The target is aminodeoxychorismate/anthranilate synthase component II from Gammaproteobacteria.

Target sequence: MILMIDNYDSFTYNLVHYCQSLGANLVVKRNDEVTIADIAALNPDKIMISPGPCDPSKAGISMAVIEAFAEKLPILGVCLGHQAIAQVFGANIVRAPKVMHGKTSEIHHRQQGVFQHLPSPFKATRYHSLCIENASLPQEFSLTAWTEDDGQADTIIMGIAHKSLSLQGVQFHPESIATECGMQLIKNFLQ

Starting minibinder: GKEEIEKKRDELMKIAESGDNSKEALIEISAFLIERRFENGGYLTRKQEKLHKIYLKNLKKYLQ

Structure prediction before any mutation:
């Protein structure tokens, strides 16, 4: 059973449908309708943390869930969820150089974690105004994906993975129909 | 303008209600909804939410 923490994103159920098409059994809980004790009682096999508005400190229980369960079970964060994972470990979440509101970017990656068996690069939908500040990425994390499409000299972090825990994030939206290979990425997490 | 947005929504509603789950139809509907959410400060209007619900049904069929 997969627990989805819904951060009140209109597209959370796109992500749910992708997981269900892969045979996953999901329970969906909003970020203000569940406690850590409730989650422990549900006893999920894995947790996903959805996209959402604002920044990680406004994402209800999402950071507390990462703190409580990252050493116990696999977690994937998408967009806001990705930022929340990084912030729990001390990264700074800053304004992105360019606000993305549904356009695609080329995602380069290293075949690590959820990126296994995906072409590099691939096109993915981005919808975010915030990103992880490059210099603040904690040493516990590997950079697993990036883009150079924003017209900046520096790359923008598009994927992270903890070096010893099953704890991964992606900044883009694998649940968008315009994202190439989004189904395979989600499958890589669910397996 | 507002009138153009409502006309486009109604056009896409007809496409969605016909059950068209082609990749092209899904891309067009999702692009519209993404842009509307951005322009509306993070939410969809009631009629846009209705379109989104039908889109989700069609997406589920496409993914099968």
């Amino acid at each position: 059973m997969i627990l989805m923490i819904d951060n009140y994103d209109s597209f959370t159920y796109n992500l749910v449908h992708y997981c269900q098409s892969l045979g996953a059994n999901l329970v969906v809980k909003r970020n203000d309708e569940v406690t850590i004790a409730d989650i422990a009682a549900l006893n999920p096999d894995k947790i996903m943390i959805s996209p959402g508005p604002c920044d990680p400190s406004k994402a209800g229980i999402s950071m507390a869930v990462i703190e409580a369960f990252a050493e116990k079970l696999p977690i994937l964060g998408v967009c806001l969820g990705h930022q929340a994972i990084a912030q729990v470990f001390g990264a700074n979440i800053v304004r992105a150089p360019k606000v993305m509101h549904g356009k695609t970017s080329e995602i380069h990656h290293r075949q690590q974690g959820v990126f296994q068996h995906l072409p590099s690069p691939f096109k993915a939908t981005r919808y975010h105004s915030l990103c992880i500040e490059n210099a603040s990425l904690p040493q516990e994390f590997s950079l697993t994906a990036w883009t150079e499409d924003d017209g900046q000299a520096d790359t923008i972090i598009m994927g992270i993975a903890h070096k010893s825990l099953s704890l991964q994030g992606v900044q883009f939206h694998p649940e968008s129909i315009a994202t190439e290979c989004g189904m395979q990425l989600i499958k890589n997490f669910l397996q | 303008g507002k009138e153009e947005i409502e006309k486009k929504r109604d056009e896409l509603m007809k496409i969605a209600e016909s059950g068209d789950n082609s990749k092209e139809a899904l891309i067009e509907i999702s692009a519209f909804l993404i842009e509307r959410r951005f322009e509306n400060g993070g939410y969809l209007t009631r009629k846009q939410e209705k379109l989104h619900k039908i889109y989700l049904k069609n997406l589920k069929k496409y993914l099968q």

All structures and binding outcomes here are computer predictions, not measurements.

## Trial 1: His52 to Leu

Binder His52 lay against target Ser10 and hydrogen-bonded to its backbone. Once Leu was introduced, the predicted interaction weakened, and the starting design remained the template. The variant could not be placed reliably. Leu cannot make that hydrogen bond, which may explain the loss.

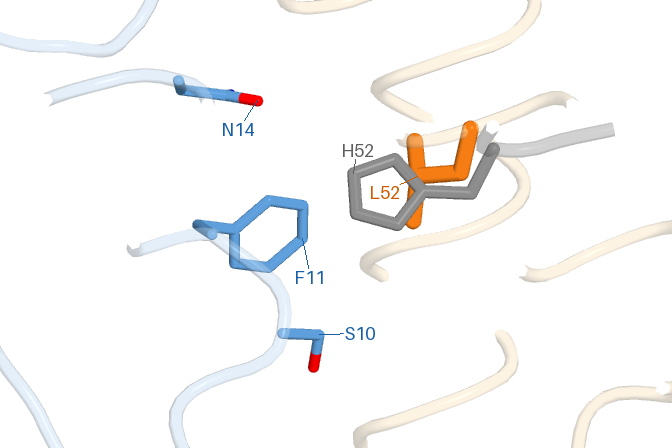
His52 to Leu, overlaid on the earlier pose near Ser10, Phe11 and Asn14, with the old side chain gray, the new one orange and target residues blue. Dashes in these pictures mark polar contacts in a single prediction; a bond that most other predictions lack is treated as absent in the text.

## Trial 2: Ile34 to Val

Binder Ile34 packed against target Phe11 and Tyr127. Val left the predicted hold about as it was and was not kept. It reached both rings, so the extra carbon of Ile apparently added little.

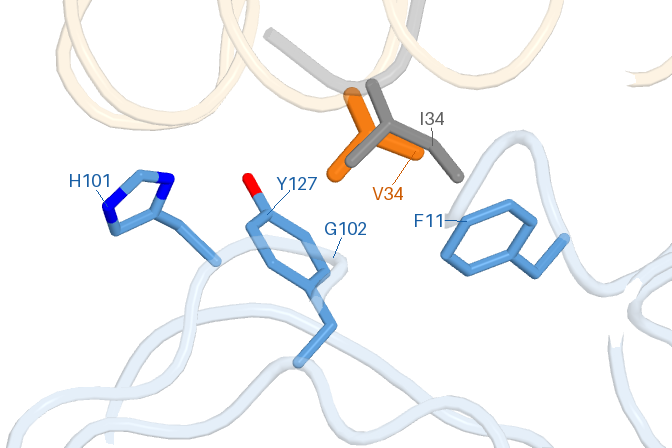
Ile34 to Val beside target Phe11 and Tyr127.

## Trial 3: Arg37 to Tyr, Leu63 to Met

Binder Arg37 formed a salt bridge with target Asp9, hydrogen-bonded to Ser10 and touched Tyr127. Leu63 rested on target His17, Tyr18 and Met183. With both mutations in place, modelled engagement roughly matched the template, which stayed. Tyr37 hydrogen-bonded to Asp9 and packed against Ser10 and Phe11, while Met63 retained Tyr18 and Met183. The salt bridge seemed replaceable, though opposing effects could have cancelled.

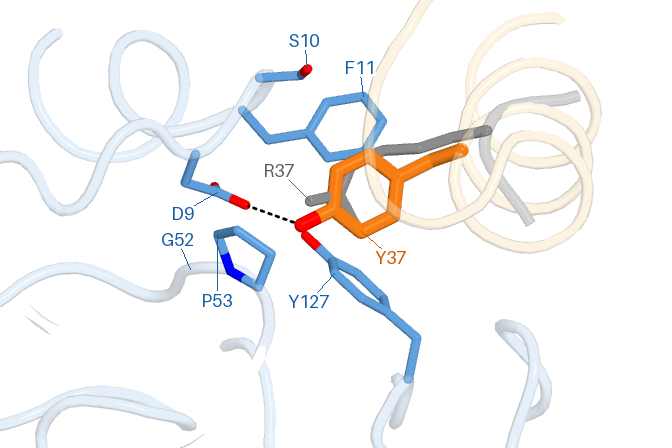
Arg37 to Tyr near target Asp9, Ser10 and Phe11.

## Trial 4: Lys23 to Phe, Phe38 to Asn

Binder Lys23 grazed target Ile177. Phe38 lay against target His101 and Tyr127, with a backbone hydrogen bond to the latter. The pair was predicted to weaken binding and was dropped. No dependable pose emerged. Losing the aromatic packing at 38 was a plausible cause, but neither mutation was tested alone.

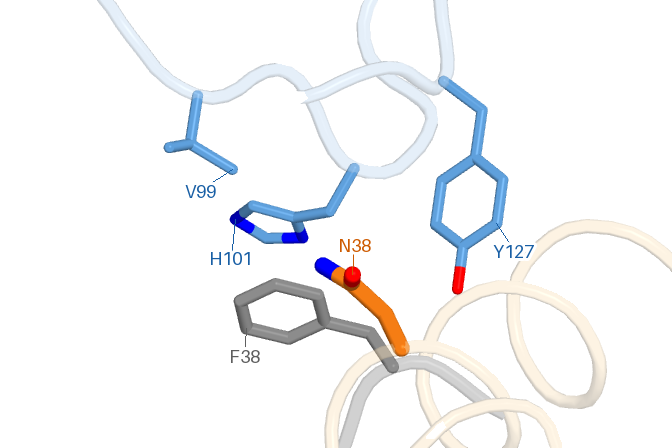
Phe38 to Asn, overlaid on the earlier pose near target Val99, His101 and Tyr127.

## Trial 5: Arg37 to Glu

Binder Arg37 still paired with target Asp9 and contacted Ser10 and Tyr127. The complex bearing Glu was predicted to be tighter and became the template. Glu37 hydrogen-bonded to Ser10 and Tyr127, and binder Tyr55 gained a hydrogen bond to target Asn14. Since the salt bridge was gone, a shorter polar side chain perhaps let the binder settle better.

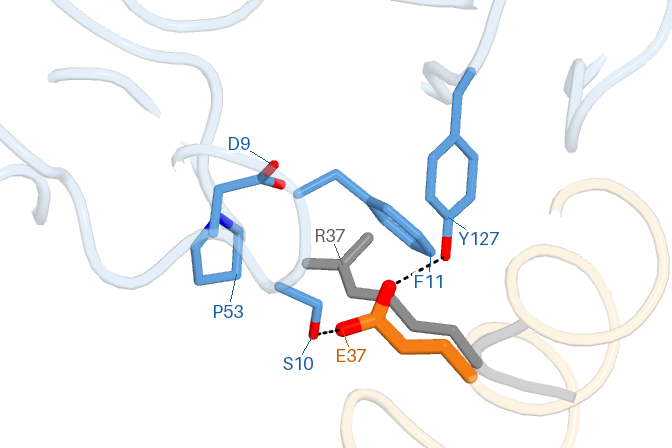
Arg37 to Glu near target Asp9, Ser10 and Tyr127.

## Trial 6: Leu33 to Phe, Leu63 to Phe

Binder Leu33 brushed target Phe11, and Leu63 sat against His17 and Tyr18. The model indicated a much weaker interface, and the pair was discarded. The binding pose became uncertain. Either bulky ring might have crowded its site.

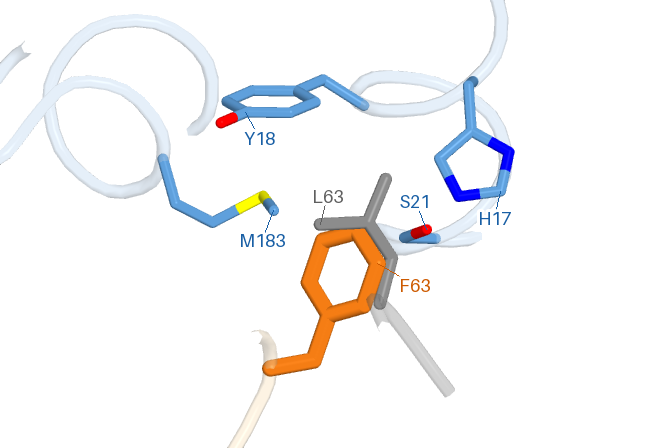
Leu63 to Phe near target His17, Tyr18 and Met183.

## Trial 7: Ile34 to Arg

Binder Ile34 made only packing contacts, with target Phe11 and Tyr127. Once Arg was introduced, the predicted interaction strengthened greatly, giving a new template. Arg34 kept both contacts and added salt bridges to target Asp9 and Glu175, plus a backbone hydrogen bond to Tyr127. Its long stem probably served as Ile and Val had, while its charged tip reached acids that neither could engage.

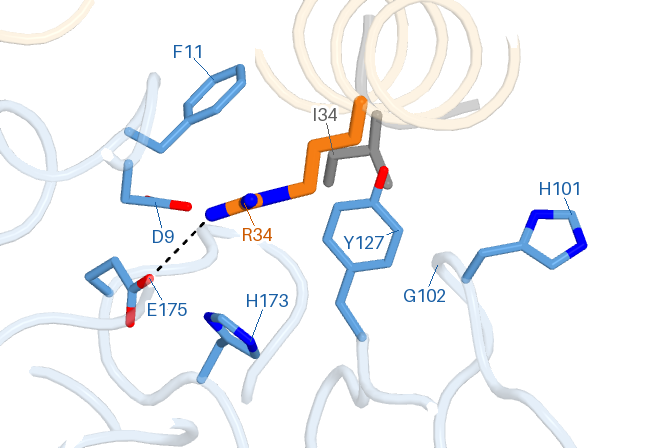
Ile34 to Arg among target Asp9, Phe11, Tyr127 and Glu175.

## Trial 8: Phe38 to Leu, Tyr55 to Phe

Binder Phe38 covered target Val99, His101 and Tyr127. Tyr55 packed against target Phe11, Asn14 and Ile177 and hydrogen-bonded to Asn14. The mutations left the computed hold looser and were not kept. Leu38 touched only His101, while Phe55 preserved the packing but lost the hydrogen bond. Either loss could have been responsible.

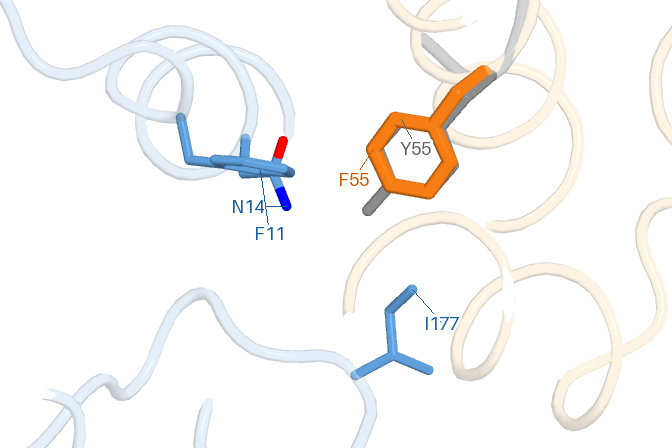
Tyr55 to Phe beside target Phe11, Asn14 and Ile177.

## Trial 9: Leu44 to Asn

Leu44, in a binder loop, skimmed target Ser10. With Asn in place, the target was predicted to be engaged about as well, and the template stayed. Asn44 was equally peripheral, suggesting that little depended on this side chain.

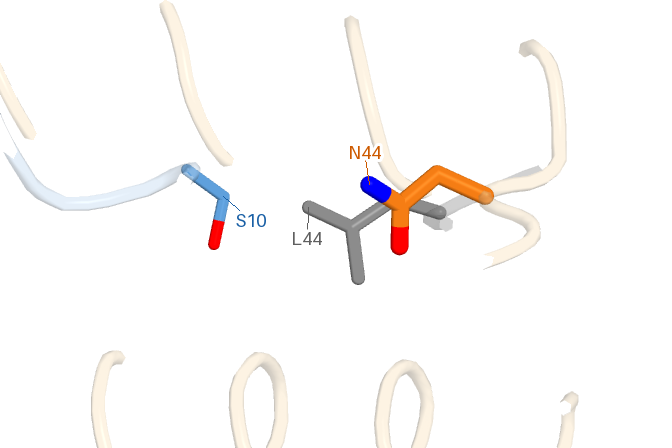
Leu44 to Asn near target Ser10.

## Trial 10: Leu63 to Thr

Binder Leu63 leaned on target His17 and Tyr18. The expectation from modelling was that Thr weakened binding severely, so Leu stayed. The model found no convincing placement. Short, polar Thr probably could not cover a patch that both Leu and Met had reached.

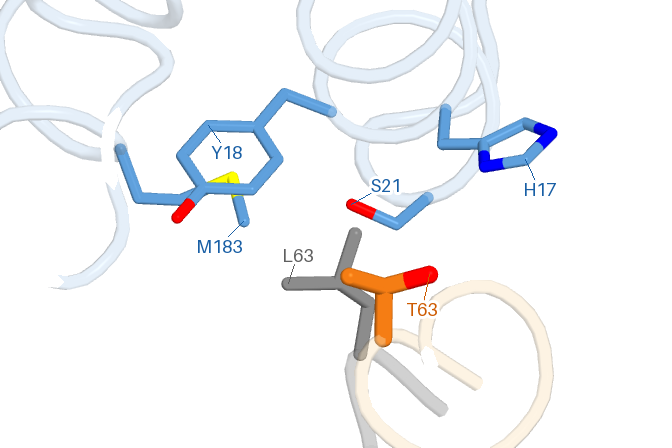
Leu63 to Thr near target His17 and Tyr18.

## Trial 11: Leu26 to Val, Tyr55 to Phe

Binder Leu26 touched target Ile177, as did Tyr55, which also contacted Phe11 and hydrogen-bonded to Asn14. The mutant complex was predicted to be far looser and was set aside. Its pose was unresolved. Phe55 had accompanied a smaller loss in trial 8, hinting that shortening Leu26 contributed, though this was not isolated.

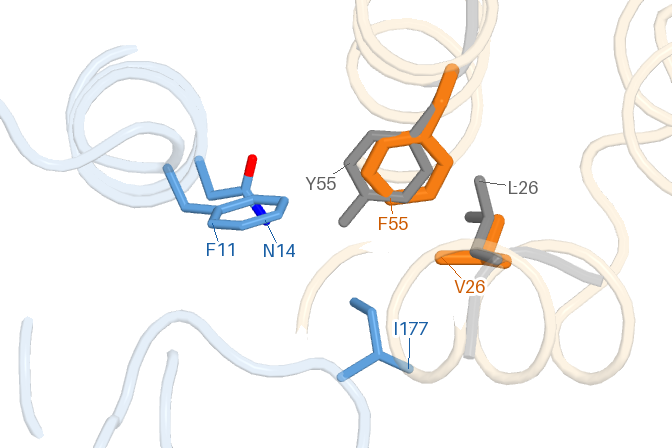
Tyr55 to Phe, made with Leu26 to Val, near target Phe11, Asn14 and Ile177.

## Trial 12: Tyr55 to His

Binder Tyr55 spanned target Phe11, Asn14 and Ile177. According to the model, His greatly weakened the interface, so Tyr was retained. His55 made no persistent contact with the target. The smaller ring likely fell short for both the packing and the Asn14 hydrogen bond.

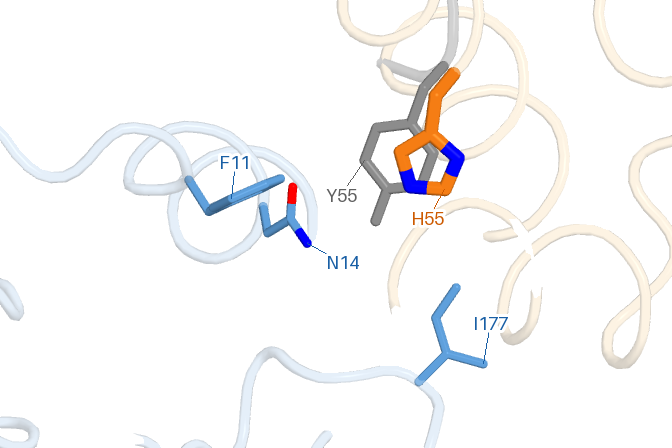
Tyr55 to His near target Phe11, Asn14 and Ile177.

## Trial 13: Ser30 to Glu

Binder Ser30 touched target Phe11. Once Glu was introduced, the computed interaction strengthened, and this design became the template. Glu30 packed against target Ser176 and Ile177, hydrogen-bonding to Ser176 and the Ile177 backbone. Anchoring a carboxylate on this loop apparently outweighed losses elsewhere, including the bridge from binder Arg34 to target Asp9.

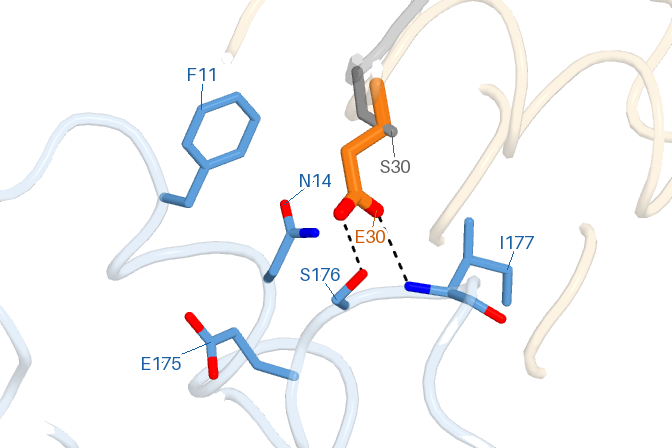
Ser30 to Glu near target Phe11, Ser176 and Ile177.

## Trial 14: Glu37 to Gln

Binder Glu37 hydrogen-bonded to target Ser10 but lay near the like-charged Asp9. Gln left the predicted hold essentially unchanged and was not adopted here. It kept the Ser10 bond and removed the charge clash, which thus seemed to have cost little.

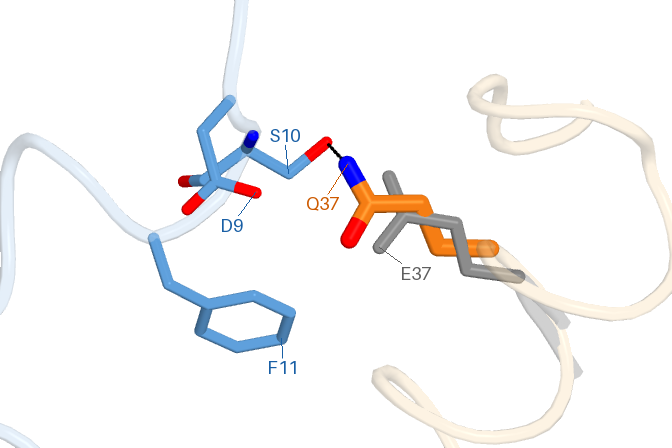
Glu37 to Gln beside target Asp9 and Ser10.

## Trial 15: Glu30 to Asn

Binder Glu30 gripped target Ser176 and Ile177. With Asn in place, modelled engagement was far worse, and Glu stayed. Asn30 left that loop, touching target Phe11 and hydrogen-bonding to Asn14 instead. It probably lacked the necessary reach, charge or both.

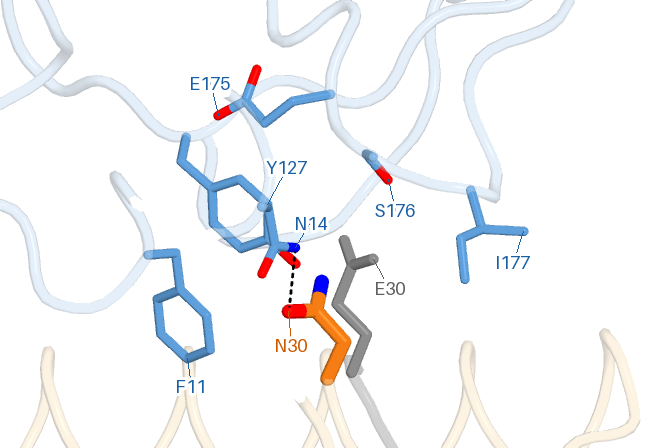
Glu30 to Asn near target Phe11, Asn14, Ser176 and Ile177.

## Trial 16: Leu33 to Gly, Glu37 to Gln

Binder Leu33 made glancing contact with target Phe11, and Glu37 bonded to Ser10 beside Asp9. The pair was expected to strengthen binding and became the template. Gly33 remained marginal, but Gln37 hydrogen-bonded to Asp9 and to both the side chain and backbone of Ser10. Binder Arg34 also gained a hydrogen bond to target His173. Gln alone had changed little, so removing the Leu side chain may have allowed a closer fit, although Gly was never tested separately.

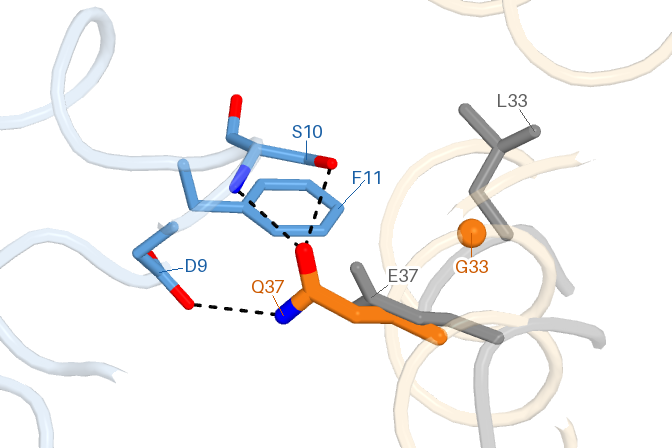
Glu37 to Gln, made with Leu33 to Gly, near target Asp9, Ser10 and Phe11.

## Trial 17: Glu30 to Gln

Binder Glu30 touched target Phe11 and hydrogen-bonded to Ser176 and the Ile177 backbone. The complex bearing Gln was predicted to be looser, so the template stood. Gln30 kept those bonds and added one to the target Glu175 backbone, while binder Arg34 and Gln37 lost some contacts. The local contacts did not explain the decline. Together with the Asn result, it suggested that both length and negative charge mattered.

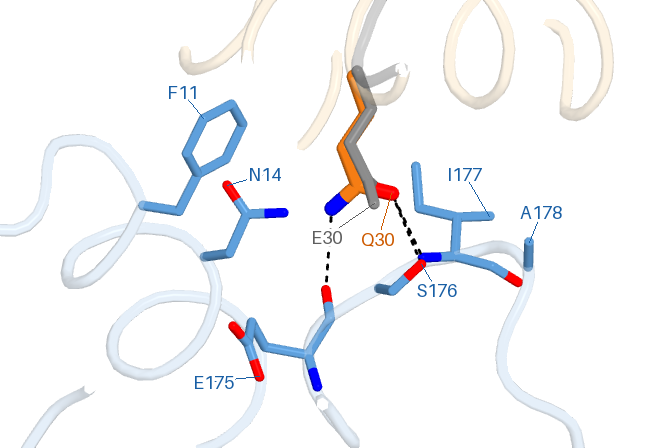
Glu30 to Gln beside target Glu175, Ser176 and Ile177.

## The final design and what the target wants

The best design came from trial 16 and carried Ser30 to Glu, Leu33 to Gly, Ile34 to Arg and Arg37 to Gln. It was predicted to bind far better than the starting design, with a confidently modelled interface.

Final sequence: GKEEIEKKRDELMKIAESGDNSKEALIEIEAFGRERQFENGGYLTRKQEKLHKIYLKNLKKYLQ

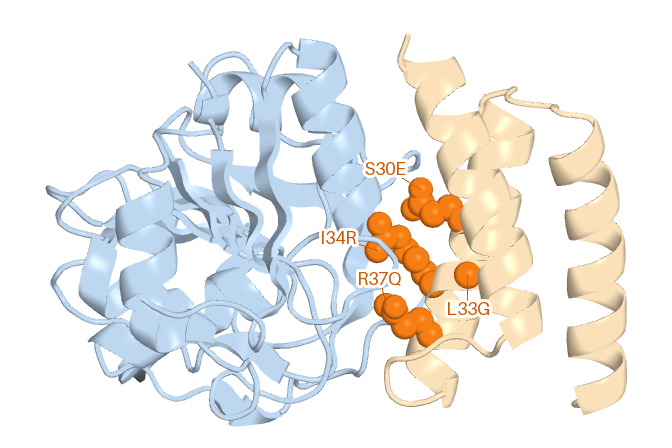
The final complex, with the target pale blue, the binder pale orange and side chains that differ from the start as orange spheres.

On the binder's second helix, the predictions favored Arg34, lying across target Phe11 and Tyr127 to reach His173 and Glu175, and Glu30, anchored on target Ser176 and Ile177. They favored a mid-length polar residue at 37 facing target Ser10, with Gln beside Gly33 the best combination tried. Evidence for keeping aromatic Phe38 against target His101 and Tyr127, and Leu26 near Ile177, came only from paired mutations.

On the third helix, they favored His52 bonding to the target Ser10 backbone, Tyr55 against Phe11 and Asn14, and a Leu-like side chain at 63 against His17 and Tyr18. They argued against Asn or Gln at binder position 30, Leu at 52, His at 55 and Thr at 63, and less conclusively against Phe at 33, 55 or 63.